The target, a pentapeptide repeat-containing protein from Nostoc: MEAEEVLQRYAAGQRNFCGVNLQGIYMRGVNLRGVNLSWADLSKASLMDVNLNEADLRGTCFKESFLILANLTEADLSYANFTSAYLTLANLSQTNLNQTNFTKANLTKANLTGARYLISTNLHQVIITDAIMPDGKVHSKMSLWKKTGICLKSWTKNGFYNCSHVKQ

The starting design, a 75-residue minibinder: EEKKEREDPGYYTKADKKEVAKLAKEILDEYVKKEGSESASPEMNKEIQALFDNSKTPDEFIEALKKAKEEVEKL

Here is the predicted structure of the unmutated complex.
Amino acid sequence: MEAEEVLQRYAAGQRNFCGVNLQGIYMRGVNLRGVNLSWADLSKASLMDVNLNEADLRGTCFKESFLILANLTEADLSYANFTSAYLTLANLSQTNLNQTNFTKANLTKANLTGARYLISTNLHQVIITDAIMPDGKVHSKMSLWKKTGICLKSWTKNGFYNCSHVKQ
Amino acid sequence: EEKKEREDPGYYTKADKKEVAKLAKEILDEYVKKEGSESASPEMNKEIQALFDNSKTPDEFIEALKKAKEEVEKL
Repeated sequence: MEAEEVLQRYAAGQRNFCGVNLQGIYMRGVNLRGVNLSWADLSKASLMDVNLNEADLRGTCFKESFLILANLTEADLSYANFTSAYLTLANLSQTNLNQTNFTKANLTKANLTGARYLISTNLHQVIITDAIMPDGKVHSKMSLWKKTGICLKSWTKNGFYNCSHVKQ
Repeated sequence: EEKKEREDPGYYTKADKKEVAKLAKEILDEYVKKEGSESASPEMNKEIQALFDNSKTPDEFIEALKKAKEEVEKL
């Protein structure tokens, strides 16, 4: 499906794009607020500054996608795959991150304020420099353990983590 | 936003983000037009990320984007 068709259908009021193949699509700066792209393939997509506020993105594949400045506020990202995605300056506030995969993702200066279930995510090799963490505190470069007292203590062992030994 | 900028020179205000988004979109749109294909977009996205990585402040990144836009326009 091409970007023009997505935008035309969205403008016509369509919101259900569940499971569609949008691999490598170019939709920079477009407004898709409240869209259902659950289980869609958006791998390698160019989505800079896209508006996905309140979107249903459950199980969506964003591998190697470009989401710089994307608005993902209040989206359901449970089971989404952001492996090697660029989320620099993206707004992920108030998202559901249950079982989200951020392996090798770049979350530099991303806003994660109020995001839920970050503890359940895969953060192996993630870049989270200066991100705003779920508690609203900025992730500093001073110490990994001191920088992320809510989340990073739970994922320091080879990108896998278990919160059984960390008080929440 | 201005309070956070004074306390953290690397902080991006809403205005900074809007200017970045505008410039980045202009760069990508012009680059694709010059190259004749959207398949060139991933390479330019990576270049924009590299400009961000080499910038310490929003003003530095915005200036780098303005220069990159001029370079793309000359292609």

The site lies on target loops. Y26 and R28 mark one end, M48, F66 and L69 form a hydrophobic middle, and Y86, T88, L89, T108 and K109 make up the other end. The binder meets them with helices 2 and 3 and nearby loops. All structures here are predictions, and each outcome is computed from them, not measured.

Each mutant is built from and compared with the incumbent, the best design so far, and its changes carry forward only if it ranks higher.

## Mutant 1: Y12P, V20L, D29E

Binder loop residue Y12 rests on target L89 and K109. On helix 2, V20 touches target L69 and D29 forms a salt bridge with target R28. The mutant ranks far lower. It has no reliable pose, so contacts cannot show which change is responsible.

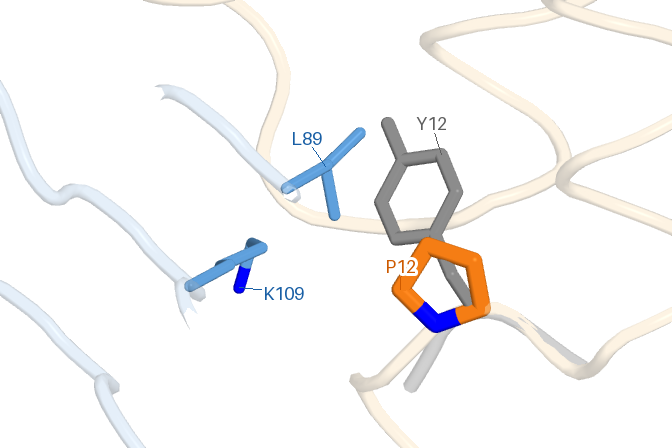
Y12P beside target L89 and K109, with the old side chain gray, the new one orange and target residues blue. The close-ups each come from a single predicted structure, whose polar contacts are dashed; the description keeps to bonds found in a majority of the models.

## Mutant 2: G10W, P42S

The backbone of binder G10 hydrogen-bonds to target K109, and P42, on helix 3, lies against target F66. The modelled interface deteriorates. W10 keeps the backbone bond, but S42 only grazes F66, and binder E38, S39 and S41 lose hydrogen bonds to target Y26 or R28. Removing the rigid proline may unsettle that loop.

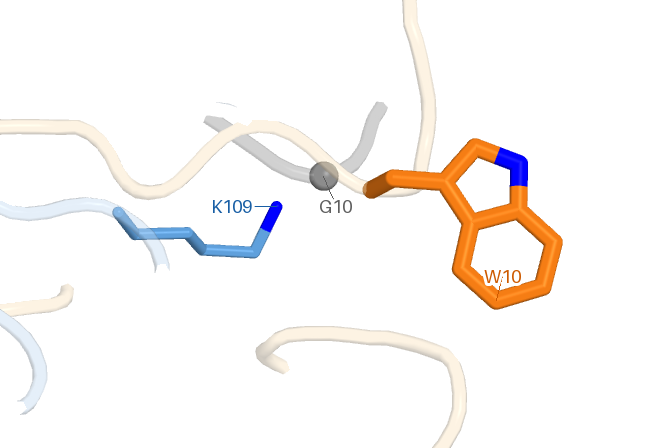
G10W with target K109.

## Mutant 3: N45Q, A68L

On binder helix 3, N45 hydrogen-bonds to target S46 and touches target F66; A68, on helix 4, has no lasting target contact. This mutant outperforms the start in silico and becomes the incumbent. Q45 keeps both partners and L68 gains none, so the contacts leave the improvement unexplained.

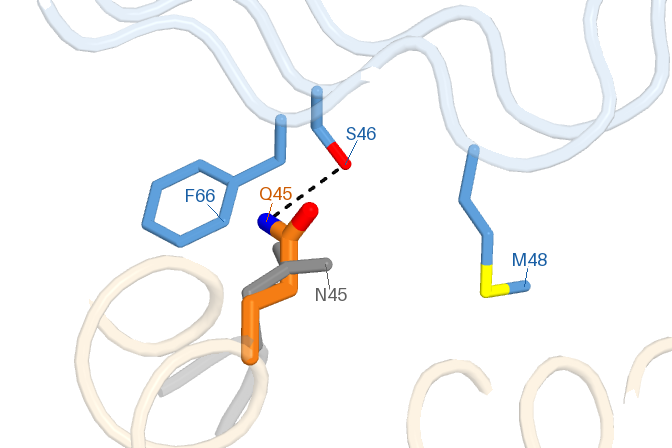
N45Q among target S46, M48 and F66.

## Mutant 4: V20I, A24G, D29A

Along binder helix 2, V20 meets target L69, A24 meets target M48 and D29 pairs with target R28. The mutant is predicted to bind more weakly. I20 still reaches L69, but G24 hardly touches M48 and A29 loses the salt bridge. Leaving the arginine without that acidic partner is one plausible cost.

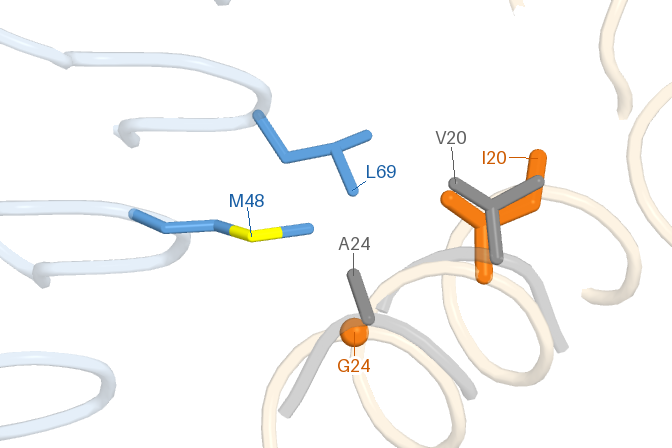
V20I and A24G with target M48 and L69.

## Mutant 5: G10R, L28Y, F52L

Binder G10 bonds to target K109, L28 on helix 2 touches target R28 and M48, and F52 on helix 3 covers target T88, L89, T108 and K109. The modelled interface deteriorates sharply. R10 finds a salt bridge with target D130, but Y28 misses M48, binder D29 loses its salt bridge, and L52 reaches only T88 and L89. Leucine may be too small for this patch.

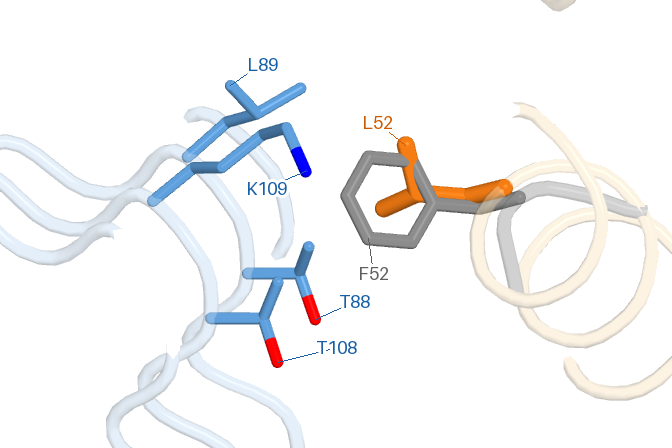
F52L against target T88, L89, T108 and K109.

## Mutant 6: K3R, E38K, A40P

Binder loop residue E38 leans on target Y26, while neither nearby A40 nor K3 on helix 1 holds a target contact. The mutant ranks higher and takes over as incumbent. R3 stays free and K38 only brushes target E2 and Y26, but P40 settles against target Y26 and S46. Proline may stiffen the loop while adding nonpolar contact, though its effect is not isolated.

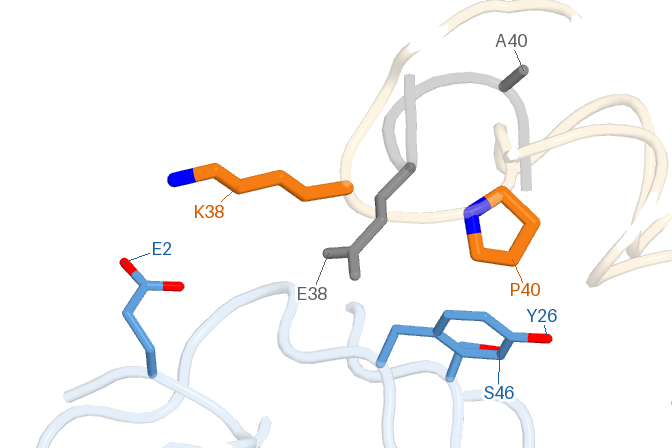
E38K and A40P near target E2, Y26 and S46.

## Mutant 7: P40T, P42L, F52N

Binder P40 sits on target Y26 and S46, P42 now skims target F66, and F52 covers the patch around target L89. The mutant underperforms badly in silico, and its placement is uncertain. Removing both prolines may loosen the backbone, and small, polar asparagine is probably a poor substitute for a phenyl ring.

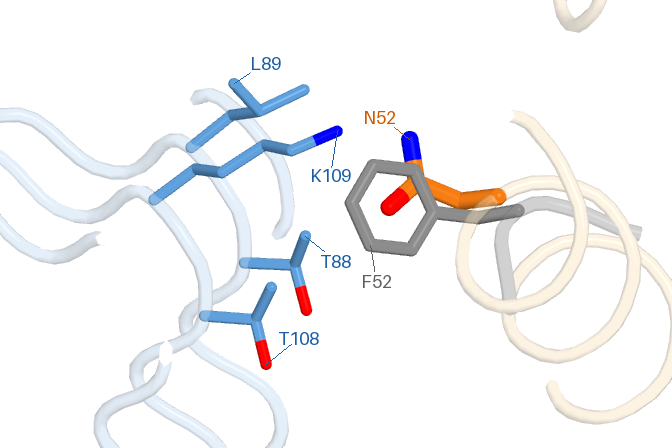
F52N with target T88, L89, T108 and K109.

## Mutant 8: K4Y, A24Q, D29Q

In the incumbent, K4 on helix 1 touches target V138, A24 faces target M48, and D29 bonds to target Y26 and R28. By the model, this mutant is far less likely to bind. No dependable pose emerges; glutamine may crowd M48 from position 24, and at 29 it lacks the charge for a salt bridge.

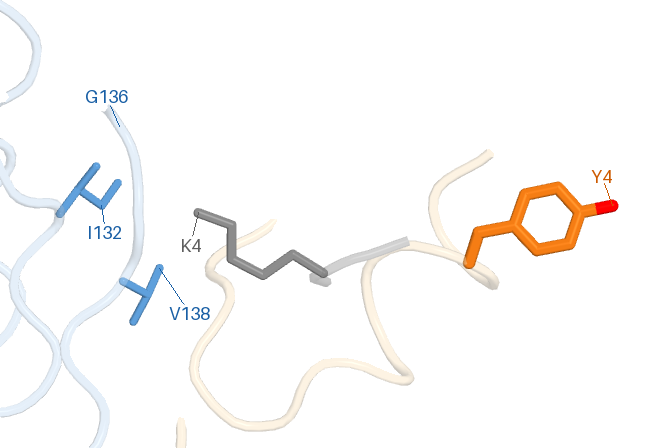
K4Y overlaid on the earlier design's pose, near target I132, G136 and V138.

## Mutant 9: V20I, A24G

Binder V20 and A24 contact target L69 and M48, respectively. The modelled interface improves, making this the incumbent. I20 stays on L69, G24 scarcely meets M48, and binder L28 shifts from M48 to target Y26, perhaps because the helix seats differently. The same changes ranked lower alongside D29A, which points to the value of D29, although the background has also changed since then.

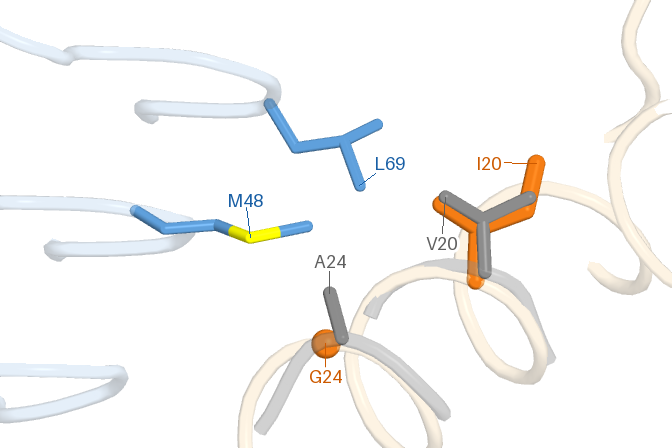
V20I and A24G beside target M48 and L69.

## Mutant 10: I20V, Q45Y

Binder I20 touches target L69, while Q45 hydrogen-bonds to target S46 and lies against target F66. The mutant ranks lower. Both new residues keep those partners, but binder P40 loses S46 and binder K46 loses F66. The bulky tyrosine may displace its neighbours, and the smaller valine could also contribute.

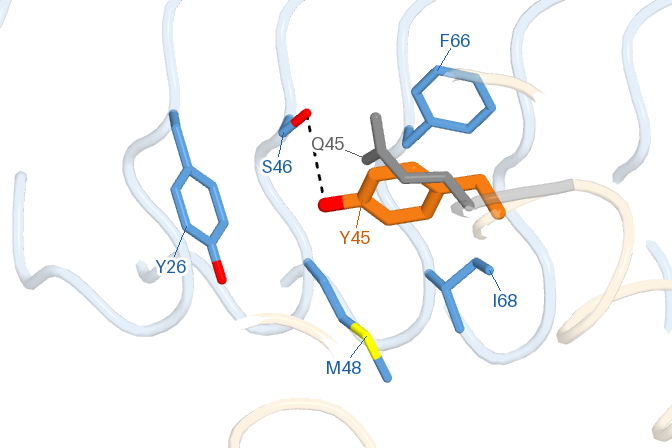
Q45Y among target Y26, S46, M48, F66 and I68.

## Mutant 11: K38E, F52M

Binder K38 lies at the fringe of target E2 and Y26, and F52 spans target T88, L89, T108 and K109. Predicted binding is much weaker. M52 retains all those partners and E38 remains peripheral, so the contacts explain little. A flexible methionine may fit less snugly than a flat ring, and E38 may repel target E2.

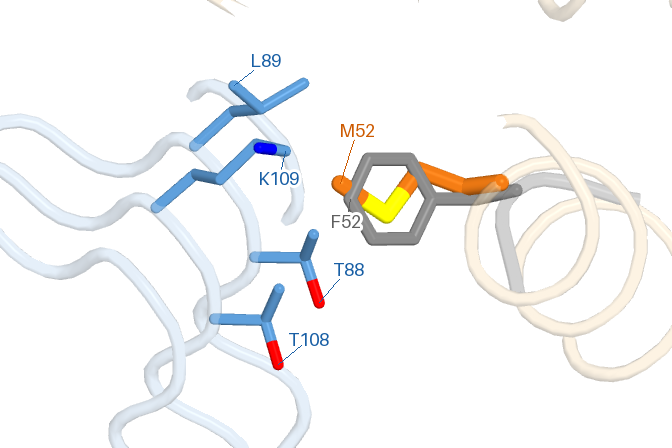
F52M against target T88, L89, T108 and K109.

## Mutant 12: I20E, D29E, Q45S

Binder I20 rests on target L69, D29 bonds to target Y26 and R28, and Q45 meets target S46 and F66. The mutant falls far below the incumbent in silico and cannot be placed reliably. A carboxylate facing leucine is a likely penalty, as is the altered reach at 29 and 45.

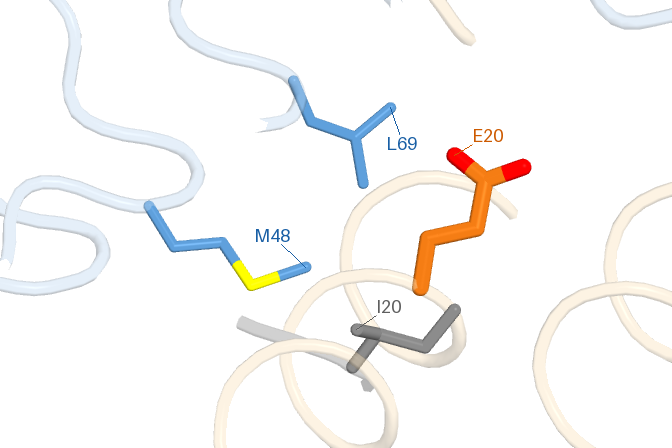
I20E near target M48 and L69.

## Mutant 13: K17H, D29G

On binder helix 2, K17 lies against target L69 and D29 engages target Y26 and R28. The model rates binding as far less likely and leaves the pose unresolved. Glycine removes the carboxylate and tends to destabilize helices, while histidine lacks lysine's long aliphatic stem; either could matter.

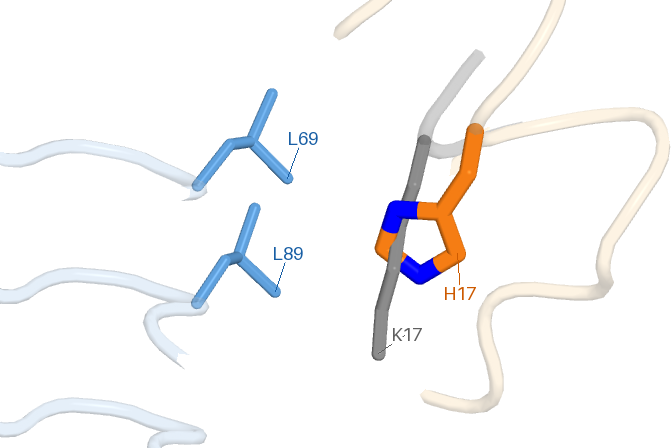
K17H overlaid on the earlier design's pose, with target L69 and L89.

## Mutant 14: A21L, K38I

Binder A21, on helix 2, touches target D49, and K38 is only loosely near target E2 and Y26. This mutant ranks much lower, with no trustworthy pose. Leucine may be too bulky and nonpolar beside the aspartate, though K38I cannot be ruled out.

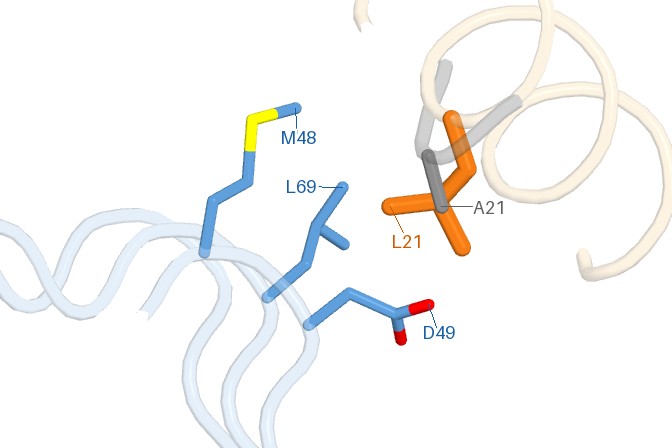
A21L with target M48, D49 and L69.

## Mutant 15: D29E, Q45Y

Binder D29 hydrogen-bonds to target Y26 and pairs with target R28; Q45 contacts target S46 and F66. The modelled interface deteriorates greatly. Y45 keeps its partners and E29 keeps the salt bridge, but the hydrogen bonds to Y26 vanish, as does packing on that ring by binder L28 and V32. Aspartate's short reach seems to matter as well as its charge.

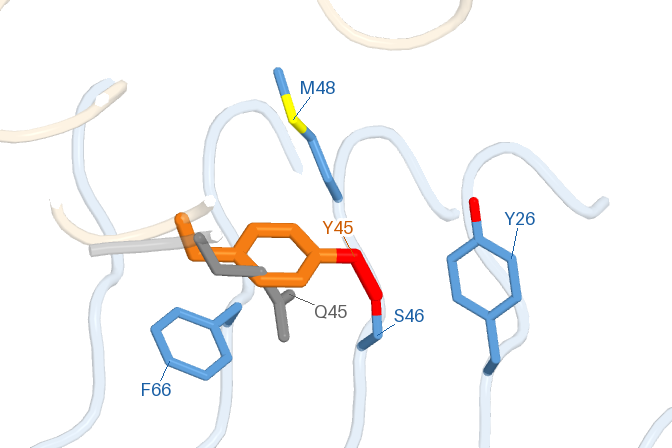
Q45Y beside target Y26, S46, M48 and F66.

## Mutant 16: Y12L, L28K, I48N

Binder Y12 covers target L89 and K109, L28 touches target Y26, and I48 on helix 3 just reaches target I68. The mutant underperforms heavily in silico. Its pose is uncertain, but losing a ring and making two nonpolar helix positions polar could harm both the interface and the binder's fold.

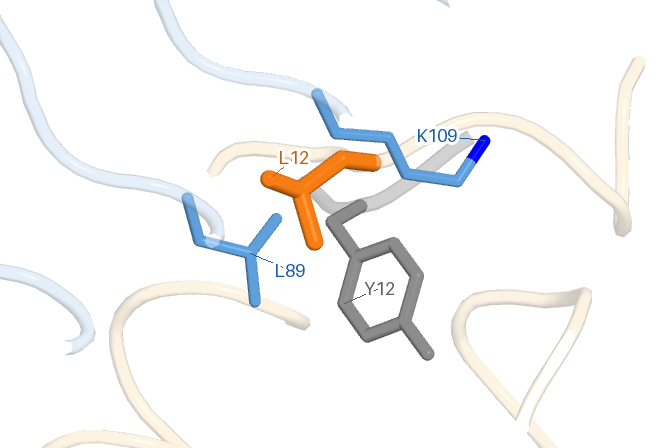
Y12L overlaid on the earlier design's pose, beside target L89 and K109.

## Mutant 17: G10D, S39F, Q45W

Binder G10 bonds to target K109, loop residue S39 grazes target G24 and Y26, and Q45 bonds to target S46. The mutant is predicted to bind far more weakly. F39 spreads over target G24, I25 and Y26, and W45 over target S46, M48, F66 and I68, yet the hydrogen bonds from positions 10 and 45 disappear. The extra packing apparently fails to compensate.

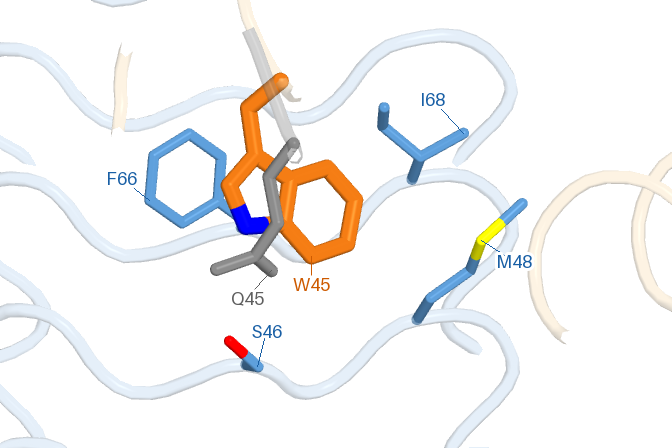
Q45W among target S46, M48, F66 and I68.

## Mutant 18: I20T, Q49M

Binder I20 contacts target L69, while Q49 on helix 3 rests on target Y86 and hydrogen-bonds to target T88. The mutant ranks far lower and finds no convincing pose. Threonine offers L69 less nonpolar surface and methionine cannot replace the amide's hydrogen bond, so both may contribute.

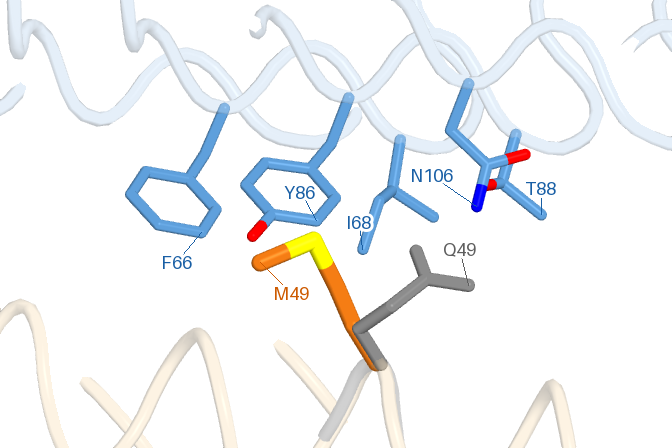
Q49M overlaid on the earlier design's pose, with target F66, I68, Y86, T88 and N106.

## The resulting design

The overall best is mutant 9: EERKEREDPGYYTKADKKEIAKLGKEILDEYVKKEGSKSPSPEMQKEIQALFDNSKTPDEFIEALKKLKEEVEKL

It carries K3R, V20I, A24G, E38K, A40P, N45Q and A68L. It ranks far higher than the start, and its interface is predicted with confidence.

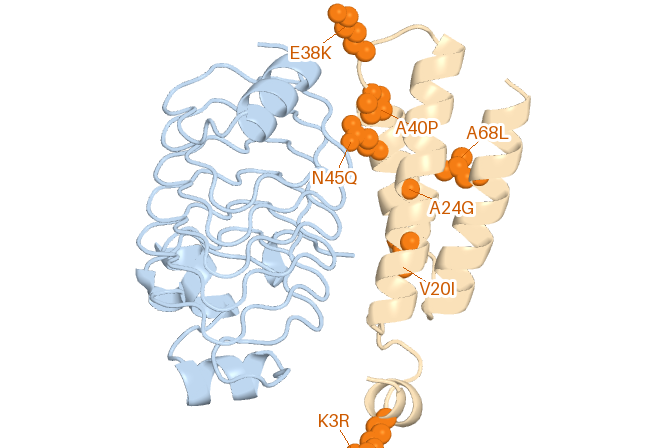
The whole final complex, with the target pale blue, the binder pale orange and side chains that differ from the start as orange spheres.

## What this target wants

Because every mutant combines changes, preferences at single positions are inferences. At one end of the site, the predictions favor aspartate at binder position 29, engaging both target Y26 and R28, with nonpolar L28, V32 and P40 of the binder gathered around that tyrosine. At the other end, they favor the binder's aromatic F52 and Y12 over target L89 and K109, beside the backbone hydrogen bond from G10.

In between, the favored binder places I20 and K17 against target L69 and keeps positions 21 and 24 small, opposite target D49 and M48. Its glutamines at 45 and 49 hydrogen-bond to target S46 and T88 while resting on target F66 and Y86.

The predictions argue against replacing binder D29 or F52, even conservatively, and against polar residues at 20, larger ones at 21 or 24, and aromatic rings at 45.